Mutating a Helical Minibinder Against a PTS EIIA Domain

A loop histidine lay at the polar end of the binding site, near an arginine and a glutamine, with a stretch of leucines and methionines beyond it. The site belonged to a PTS EIIA type-2 domain-containing protein, and its partner was an 84-residue minibinder. All structures and outcomes here reflect how a predictive model saw the interface, and none was measured in a laboratory.

Target sequence: MDYKEMFDPKLIDLEVEAASEEEAFEVVAAKLKEAGMVNDGYFDGITQREQRFPTGLITQHLNIGLPHSDPEFVEKPFVFVCRLKNQVGCRQMGDSQEMQVKDLFFLGISDGKNQVGLLQAFMNLFMDESFVQAYREAEEANAVYQLFVENI

Starting binder: SRAEELIEAIERYAEELTDRELIDQLMYYLFKVKQFKASGGSEEGFAELARRIRRNPAVIRILREADPDSPYAKRLRELLDEYR

Here is the predicted structure of the unmutated complex.
Amino acid sequence: MDYKEMFDPKLIDLEVEAASEEEAFEVVAAKLKEAGMVNDGYFDGITQREQRFPTGLITQHLNIGLPHSDPEFVEKPFVFVCRLKNQVGCRQMGDSQEMQVKDLFFLGISDGKNQVGLLQAFMNLFMDESFVQAYREAEEANAVYQLFVENI
Amino acid sequence: SRAEELIEAIERYAEELTDRELIDQLMYYLFKVKQFKASGGSEEGFAELARRIRRNPAVIRILREADPDSPYAKRLRELLDEYR
Repeated sequence: MDYKEMFDPKLIDLEVEAASEEEAFEVVAAKLKEAGMVNDGYFDGITQREQRFPTGLITQHLNIGLPHSDPEFVEKPFVFVCRLKNQVGCRQMGDSQEMQVKDLFFLGISDGKNQVGLLQAFMNLFMDESFVQAYREAEEANAVYQLFVENI
Repeated sequence: SRAEELIEAIERYAEELTDRELIDQLMYYLFKVKQFKASGGSEEGFAELARRIRRNPAVIRILREADPDSPYAKRLRELLDEYR
């Protein structure tokens, strides 16, 4: 699958206000529903999955979250880029270690084959210091969009 | 290196899985091994990481339920068993 097609400047919000991870999920879920990307069950589905299987990653360069729901809630494949104005608490994938995060990448995944590849692509990007620096310096949706489609 | 062999085994075996929860767990450990390798970690540090991976309940389930004919599941088990 060509992951570049999952990105869209309209699915990038670099100024999300939220006091918690759940509030961030609520804000983004509403935007995804309005855009036709998810169904009515998505907010509850992704929130419950994150509680059981957290998706945070502590990296050398930037802490990130990679929330993804079960496929039944996804109408069209997507990546929603969410940069929060303030850090919120979340838990690391695998070991549930508590961490702080500002950058969440909501993954609209429709099958397990895409899940493996998409997670690996994000891991590779966020291990690359130059990519992370460029991402942190990008302040507009179109710049973030171009950065992802040029590097993913 | 043992880290490179473990990376390959995890990558290849994850492609055989359909259980989305097991996929997430394997991708997390793939990330941790890649991050460890990139940081230039010691042989003893890698052994400690491998022991943590082996003790994880999802990994234990993976090794128990793996297709006995999967060469990648077999390789993953072999690599982790060196670090009991």

The binder presented mainly its second helix to the site. At each step, a script introduced mutations into the baseline, the best design up to that point, and the variant was compared with it.

Step 1. A38I enlarged a binder alanine on helix 2 that only grazed the target's Met127. With it engineered in, the target was predicted to find the binder an unchanged partner. Ile38 did pack against Met127, but this peripheral contact apparently added little, and the baseline stood.

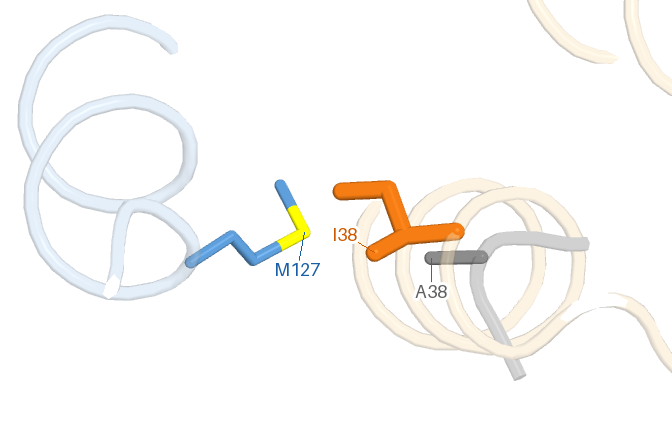
A38I beside the target's Met127, with the old side chain in gray, the new one in orange and target residues in blue. Here and below, any dashes link polar atoms that lie close in one sampled model; the description keeps to bonds found in a majority of the models.

Step 2. M27H replaced a helix 2 methionine that lay against the target's Val116, Leu119, Gln120 and Met123. The computed result was a loss of binding, and the mutation was dropped. His27 kept the same neighbors and hydrogen-bonded to the Val116 backbone. A rigid, polar ring probably suited this largely hydrophobic surface less well than a flexible thioether chain.

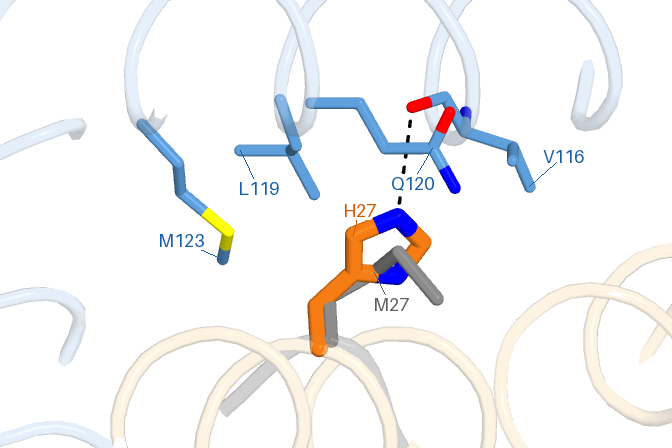
M27H among the target's Val116, Leu119, Gln120 and Met123.

Step 3. Y28F+K74R altered two binder helices. Tyr28, on helix 2, had rested on the target's Gln92, Met93 and Gly94 and hydrogen-bonded to Asp95, while Lys74, on helix 5, had no stable contact. Predicted affinity rose, and the pair entered the baseline. Phe28 packed against all four target residues without the hydrogen bond, and Arg74 remained out of contact. The gain could not be assigned to either mutation alone.

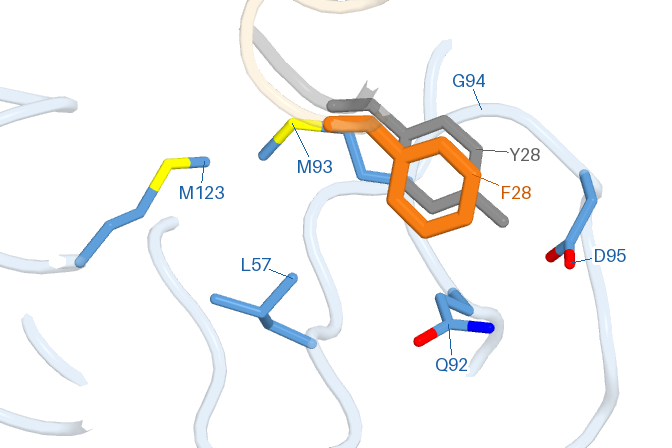
Y28F with the target's Leu57, Gln92, Met93, Gly94, Asp95 and Met123.

Step 4. R20S+D24W changed the early part of helix 2. The binder's Arg20 had touched the target's Asp70, Pro71 and Gln115, close to Arg49. Its Asp24 had formed a salt bridge with Arg49, hydrogen-bonded to His68 and Gln115, and touched Met93. Binding was predicted to be poorer, so the pair was discarded. Ser20 hydrogen-bonded to Arg49 and Gln115. Trp24 kept a bond to Gln115 and packed on Leu66, His68, Met93, Leu107 and Leu119, but this may not have repaid the lost salt bridge and His68 bond.

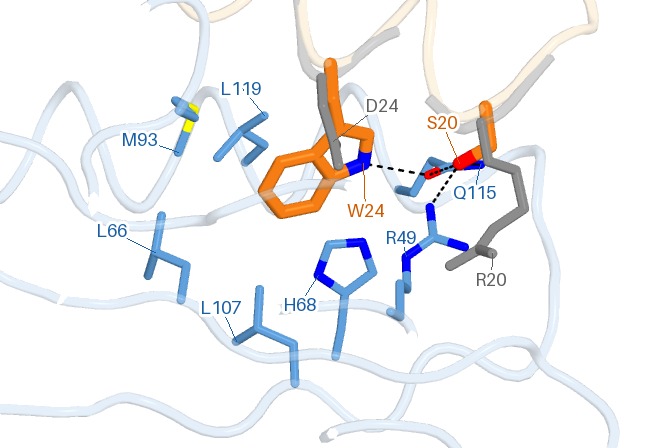
R20S+D24W near the target's Arg49, Leu66, His68, Met93, Leu107, Gln115 and Leu119.

Step 5. R20S alone removed the binder arginine, which had made a salt bridge with the target's Asp70 while sitting near the like charge of Arg49. Per the model, it probably enhanced recognition, and it was carried forward. Ser20 hydrogen-bonded to both Arg49 and Gln115, so a likely repulsion had given way to a favorable polar contact. The result also pointed to D24W as the cause of the loss in step 4.

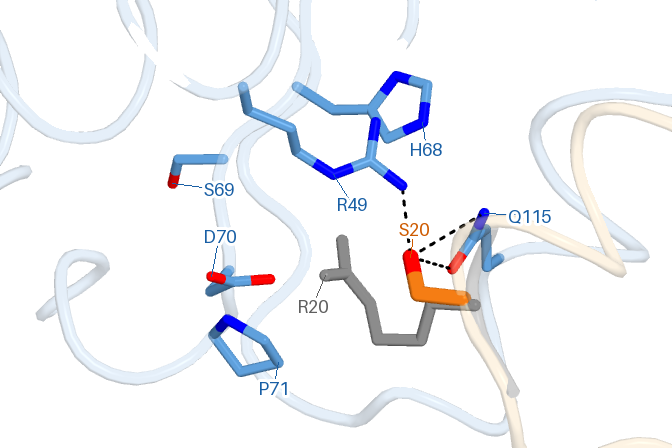
R20S near the target's Arg49, His68, Asp70, Pro71 and Gln115.

Step 6. F31I exchanged a helix 2 aromatic ring that touched the target's Leu57, Thr59, Met123 and Met127. The variant was predicted to bind more loosely than the baseline and was set aside. Ile31 retained the leucine and both methionines but no longer reached Thr59. The shorter, branched side chain presumably filled the hydrophobic patch less completely.

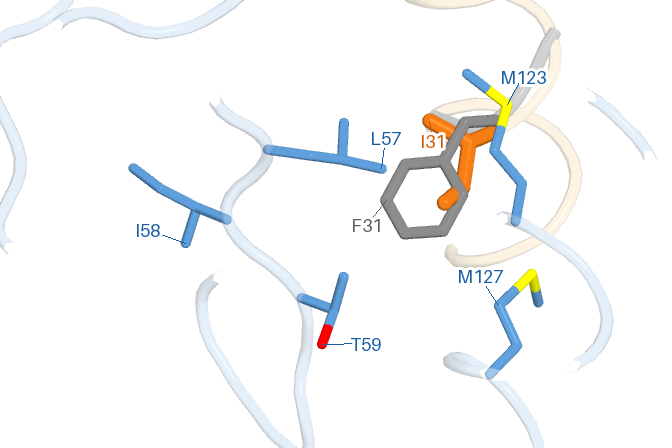
F31I against the target's Leu57, Ile58, Thr59, Met123 and Met127.

Step 7. N56D placed a charge in a binder loop, where the asparagine had just brushed the target's Gly94. The target was predicted to find this variant a tighter partner, and it became the baseline. Asp56 made no stable contact, so direct interaction did not explain the gain. The interface may have settled differently: the binder's Glu21 gained a salt bridge to the target's Arg52, Asp24 reached Phe53, and Glu15 took over from Ala14 and Ile23 against Val116.

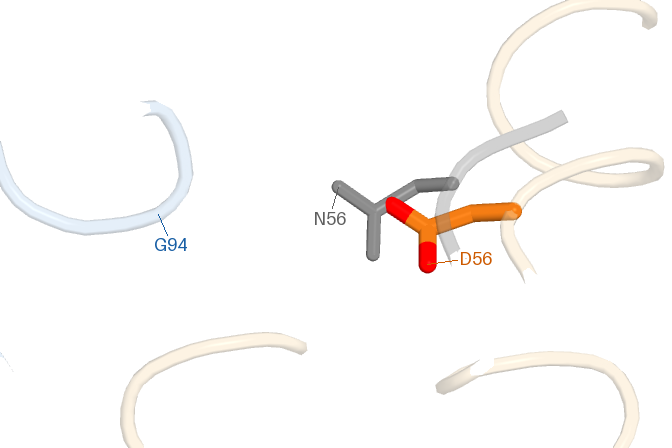
N56D near the target's Gly94.

Step 8. E21P removed the helix 2 glutamate that paired with the target's Arg52 and lay on Phe53. No change in binding was predicted, and the baseline was kept. Pro21 still touched Phe53, and proline is often tolerated in a helix's first turn. The salt bridge thus appeared dispensable, making it a doubtful explanation for step 7.

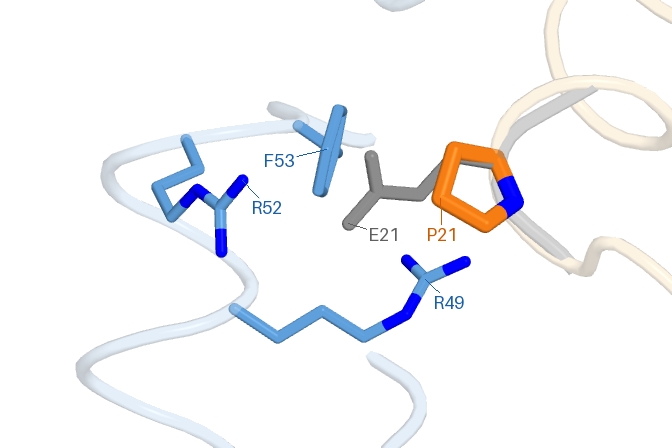
E21P beside the target's Arg49, Arg52 and Phe53.

Step 9. S39A took the hydroxyl from a helix 2 serine of the binder that had no lasting target contact. Computed affinity stayed level, and the mutation was not retained. Ala39 likewise stood clear of the target.

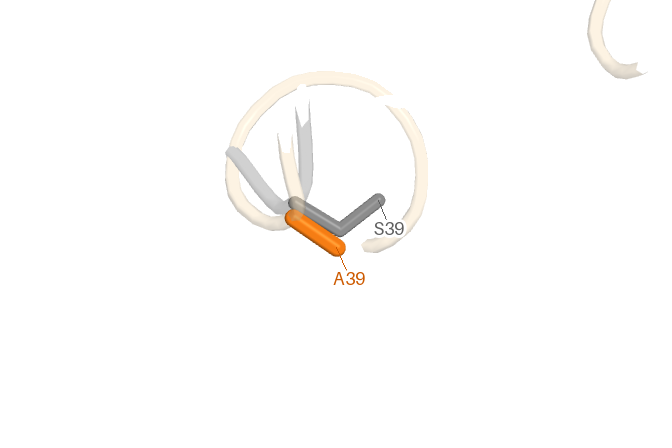
S39A, with no target residue close enough to be drawn.

Step 10. F28Y restored the hydroxyl to the binder ring lying along the target's Gln92 to Asp95. Binding was expected to be comparable, and Phe28 stayed. Tyr28 regained the hydrogen bond to Asp95 without evident benefit, perhaps because water served the aspartate equally well. Either ring sufficed in this background, which left the gain in step 3 unexplained.

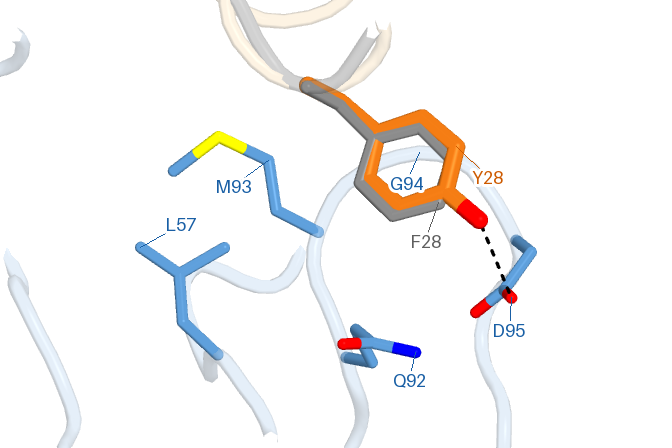
F28Y with the target's Leu57, Gln92, Met93, Gly94 and Asp95.

Step 11. Q35E charged a helix 2 glutamine that hydrogen-bonded to the backbone of the target's Ile58. In the model, recognition probably remained intact, and the baseline did not change. Glu35 lacked the amide donor and only skimmed Ile58, Thr59, Gln60 and Met127, suggesting that this outlying bond contributed little.

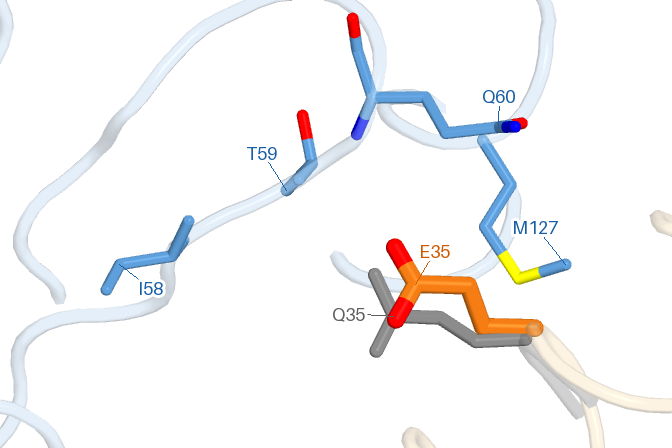
Q35E near the target's Ile58, Thr59, Gln60 and Met127.

Step 12. E48A+E65D altered binder glutamates on helices 3 and 4, neither in regular contact with the target. The variant was predicted to be on par with the baseline and was not adopted. Both new side chains also stayed off the interface.

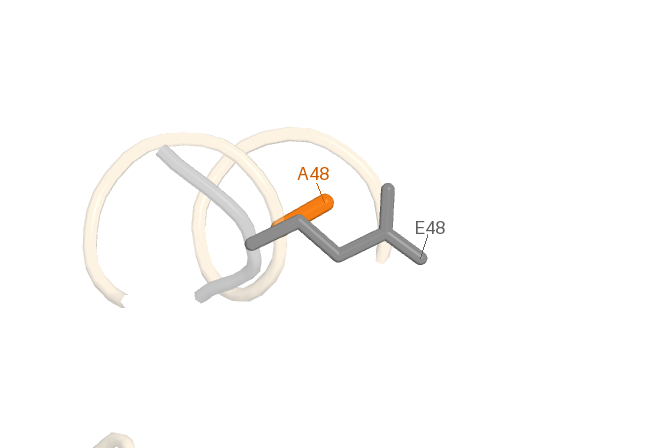
E48A, with no target residue near enough to appear.

Step 13. K34R replaced a helix 2 lysine that packed on the target's Gln120 and Met127 and hydrogen-bonded to Asn124. As a partner, the binder was modelled as essentially unchanged, so lysine remained. Arg34 still lay on Met127 but bonded to Gln120 instead. Either long, basic side chain seemed able to find an amide there.

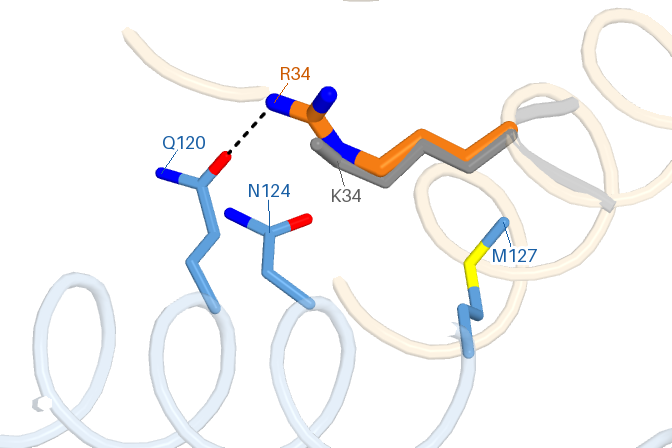
K34R among the target's Gln120, Asn124 and Met127.

Step 14. R52M neutralized the binder's own Arg52, on helix 3, which had no persistent target contact. The prediction showed no change in binding, and the baseline held. Met52 formed no stable contact either.

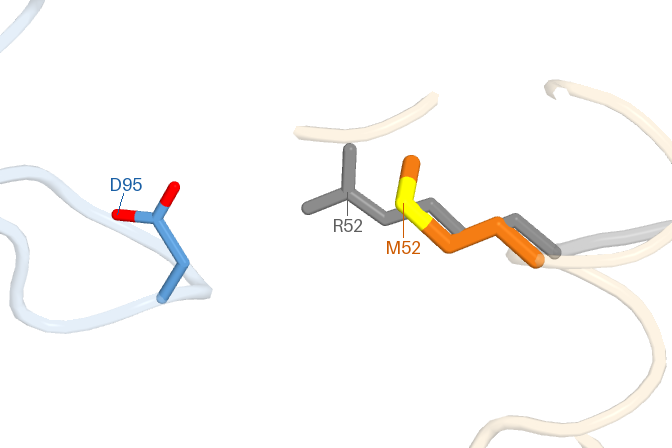
R52M with the target's Asp95.

Step 15. I23Q put a polar group on helix 2, where the binder's isoleucine had leaned on the target's Gln115. Predicted affinity was flat, and the mutation was left behind. Gln23 packed on Val116 instead, as did the binder's Ala14, so one modest contact seemed to substitute for another.

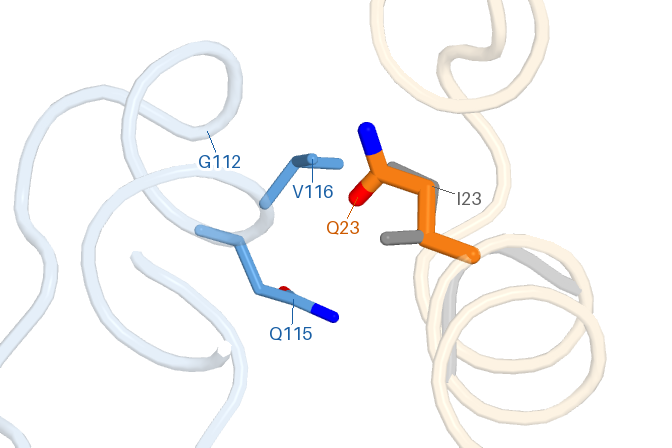
I23Q near the target's Gly112, Gln115 and Val116.

Step 16. Q25L replaced a helix 2 glutamine that packed on the target's Phe53 and Gly94 and hydrogen-bonded to the Gly94 backbone. Binding was predicted to be far poorer, and glutamine was kept. Leu25 touched both residues but could not make the bond, probably leaving a backbone group covered and unpaired. The binder also lost the bonds from Glu11 to the target's Gln120 and from Ser20 to Arg49 through the backbone, suggesting a wider shift.

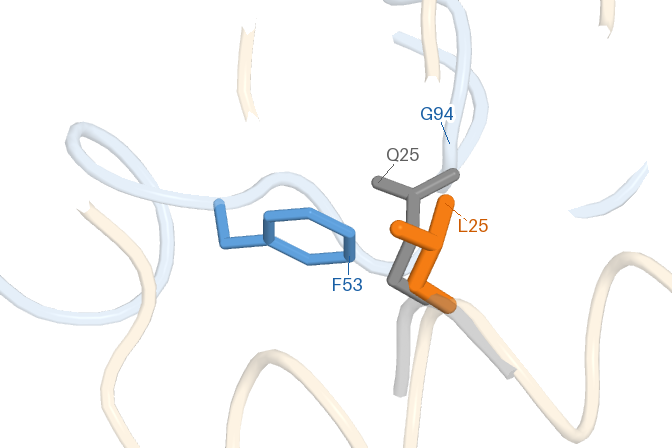
Q25L against the target's Phe53 and Gly94.

Step 17. D24H+M27G changed two central helix 2 residues: the aspartate bound to the target's Arg49, His68 and Gln115, and the methionine spanning Val116, Leu119, Gln120 and Met123. Per the model, recognition was severely impaired, and the pair was discarded. His24 packed on His68 and Leu119 with no salt bridge or hydrogen bonds, while Gly27 scarcely reached Gln120 and Met123. Lost polar pairing, lost packing and glycine's tendency to loosen helices could all have contributed, in unknown shares.

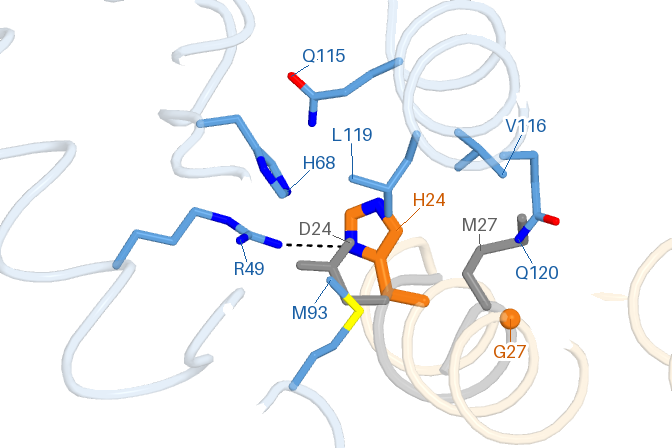
D24H+M27G with the target's Arg49, His68, Met93, Gln115, Val116, Leu119 and Gln120.

The best design was the baseline reached at step 7, carrying R20S+Y28F+N56D+K74R. It was predicted to bind far better than the starting binder, with a confidently modelled interface.

Final binder: SRAEELIEAIERYAEELTDSELIDQLMFYLFKVKQFKASGGSEEGFAELARRIRRDPAVIRILREADPDSPYARRLRELLDEYR

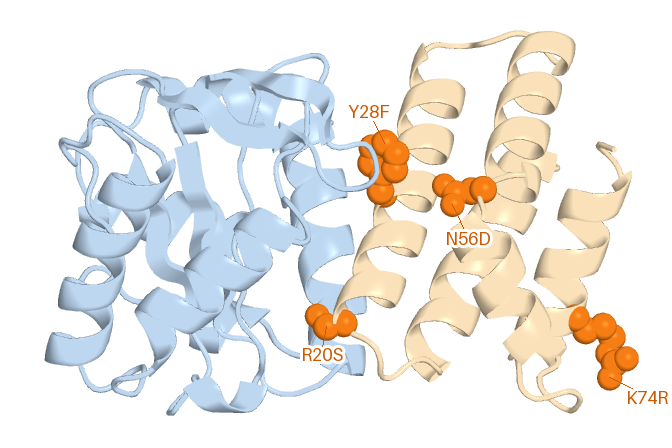
The final complex, with the target in pale blue, the binder in pale orange and the side chains that differ from the start as orange spheres.

The predictions favored a binder whose second helix matched both the polar and the hydrophobic parts of the site. At the polar end, they favored a small hydrogen-bonding serine at binder position 20, aspartate at 24 to engage the target's Arg49, His68 and Gln115, and glutamine at 25 for the Gly94 backbone. Further along, they favored methionine at 27 against the target's Val116, Leu119 and Met123, either phenylalanine or tyrosine at 28, and a full phenyl ring at 31 between Leu57, Thr59 and the methionines. Aspartate at binder position 56 was preferred for unclear reasons, while positions 21, 23, 34, 35 and 38 tolerated the substitutions tried.

The predictions argued against a positive charge at binder position 20, bulky rings at 24, leucine at 25, a polar ring at 27 and a smaller branched side chain at 31. On this target, added packing did not make up for losing a central polar interaction.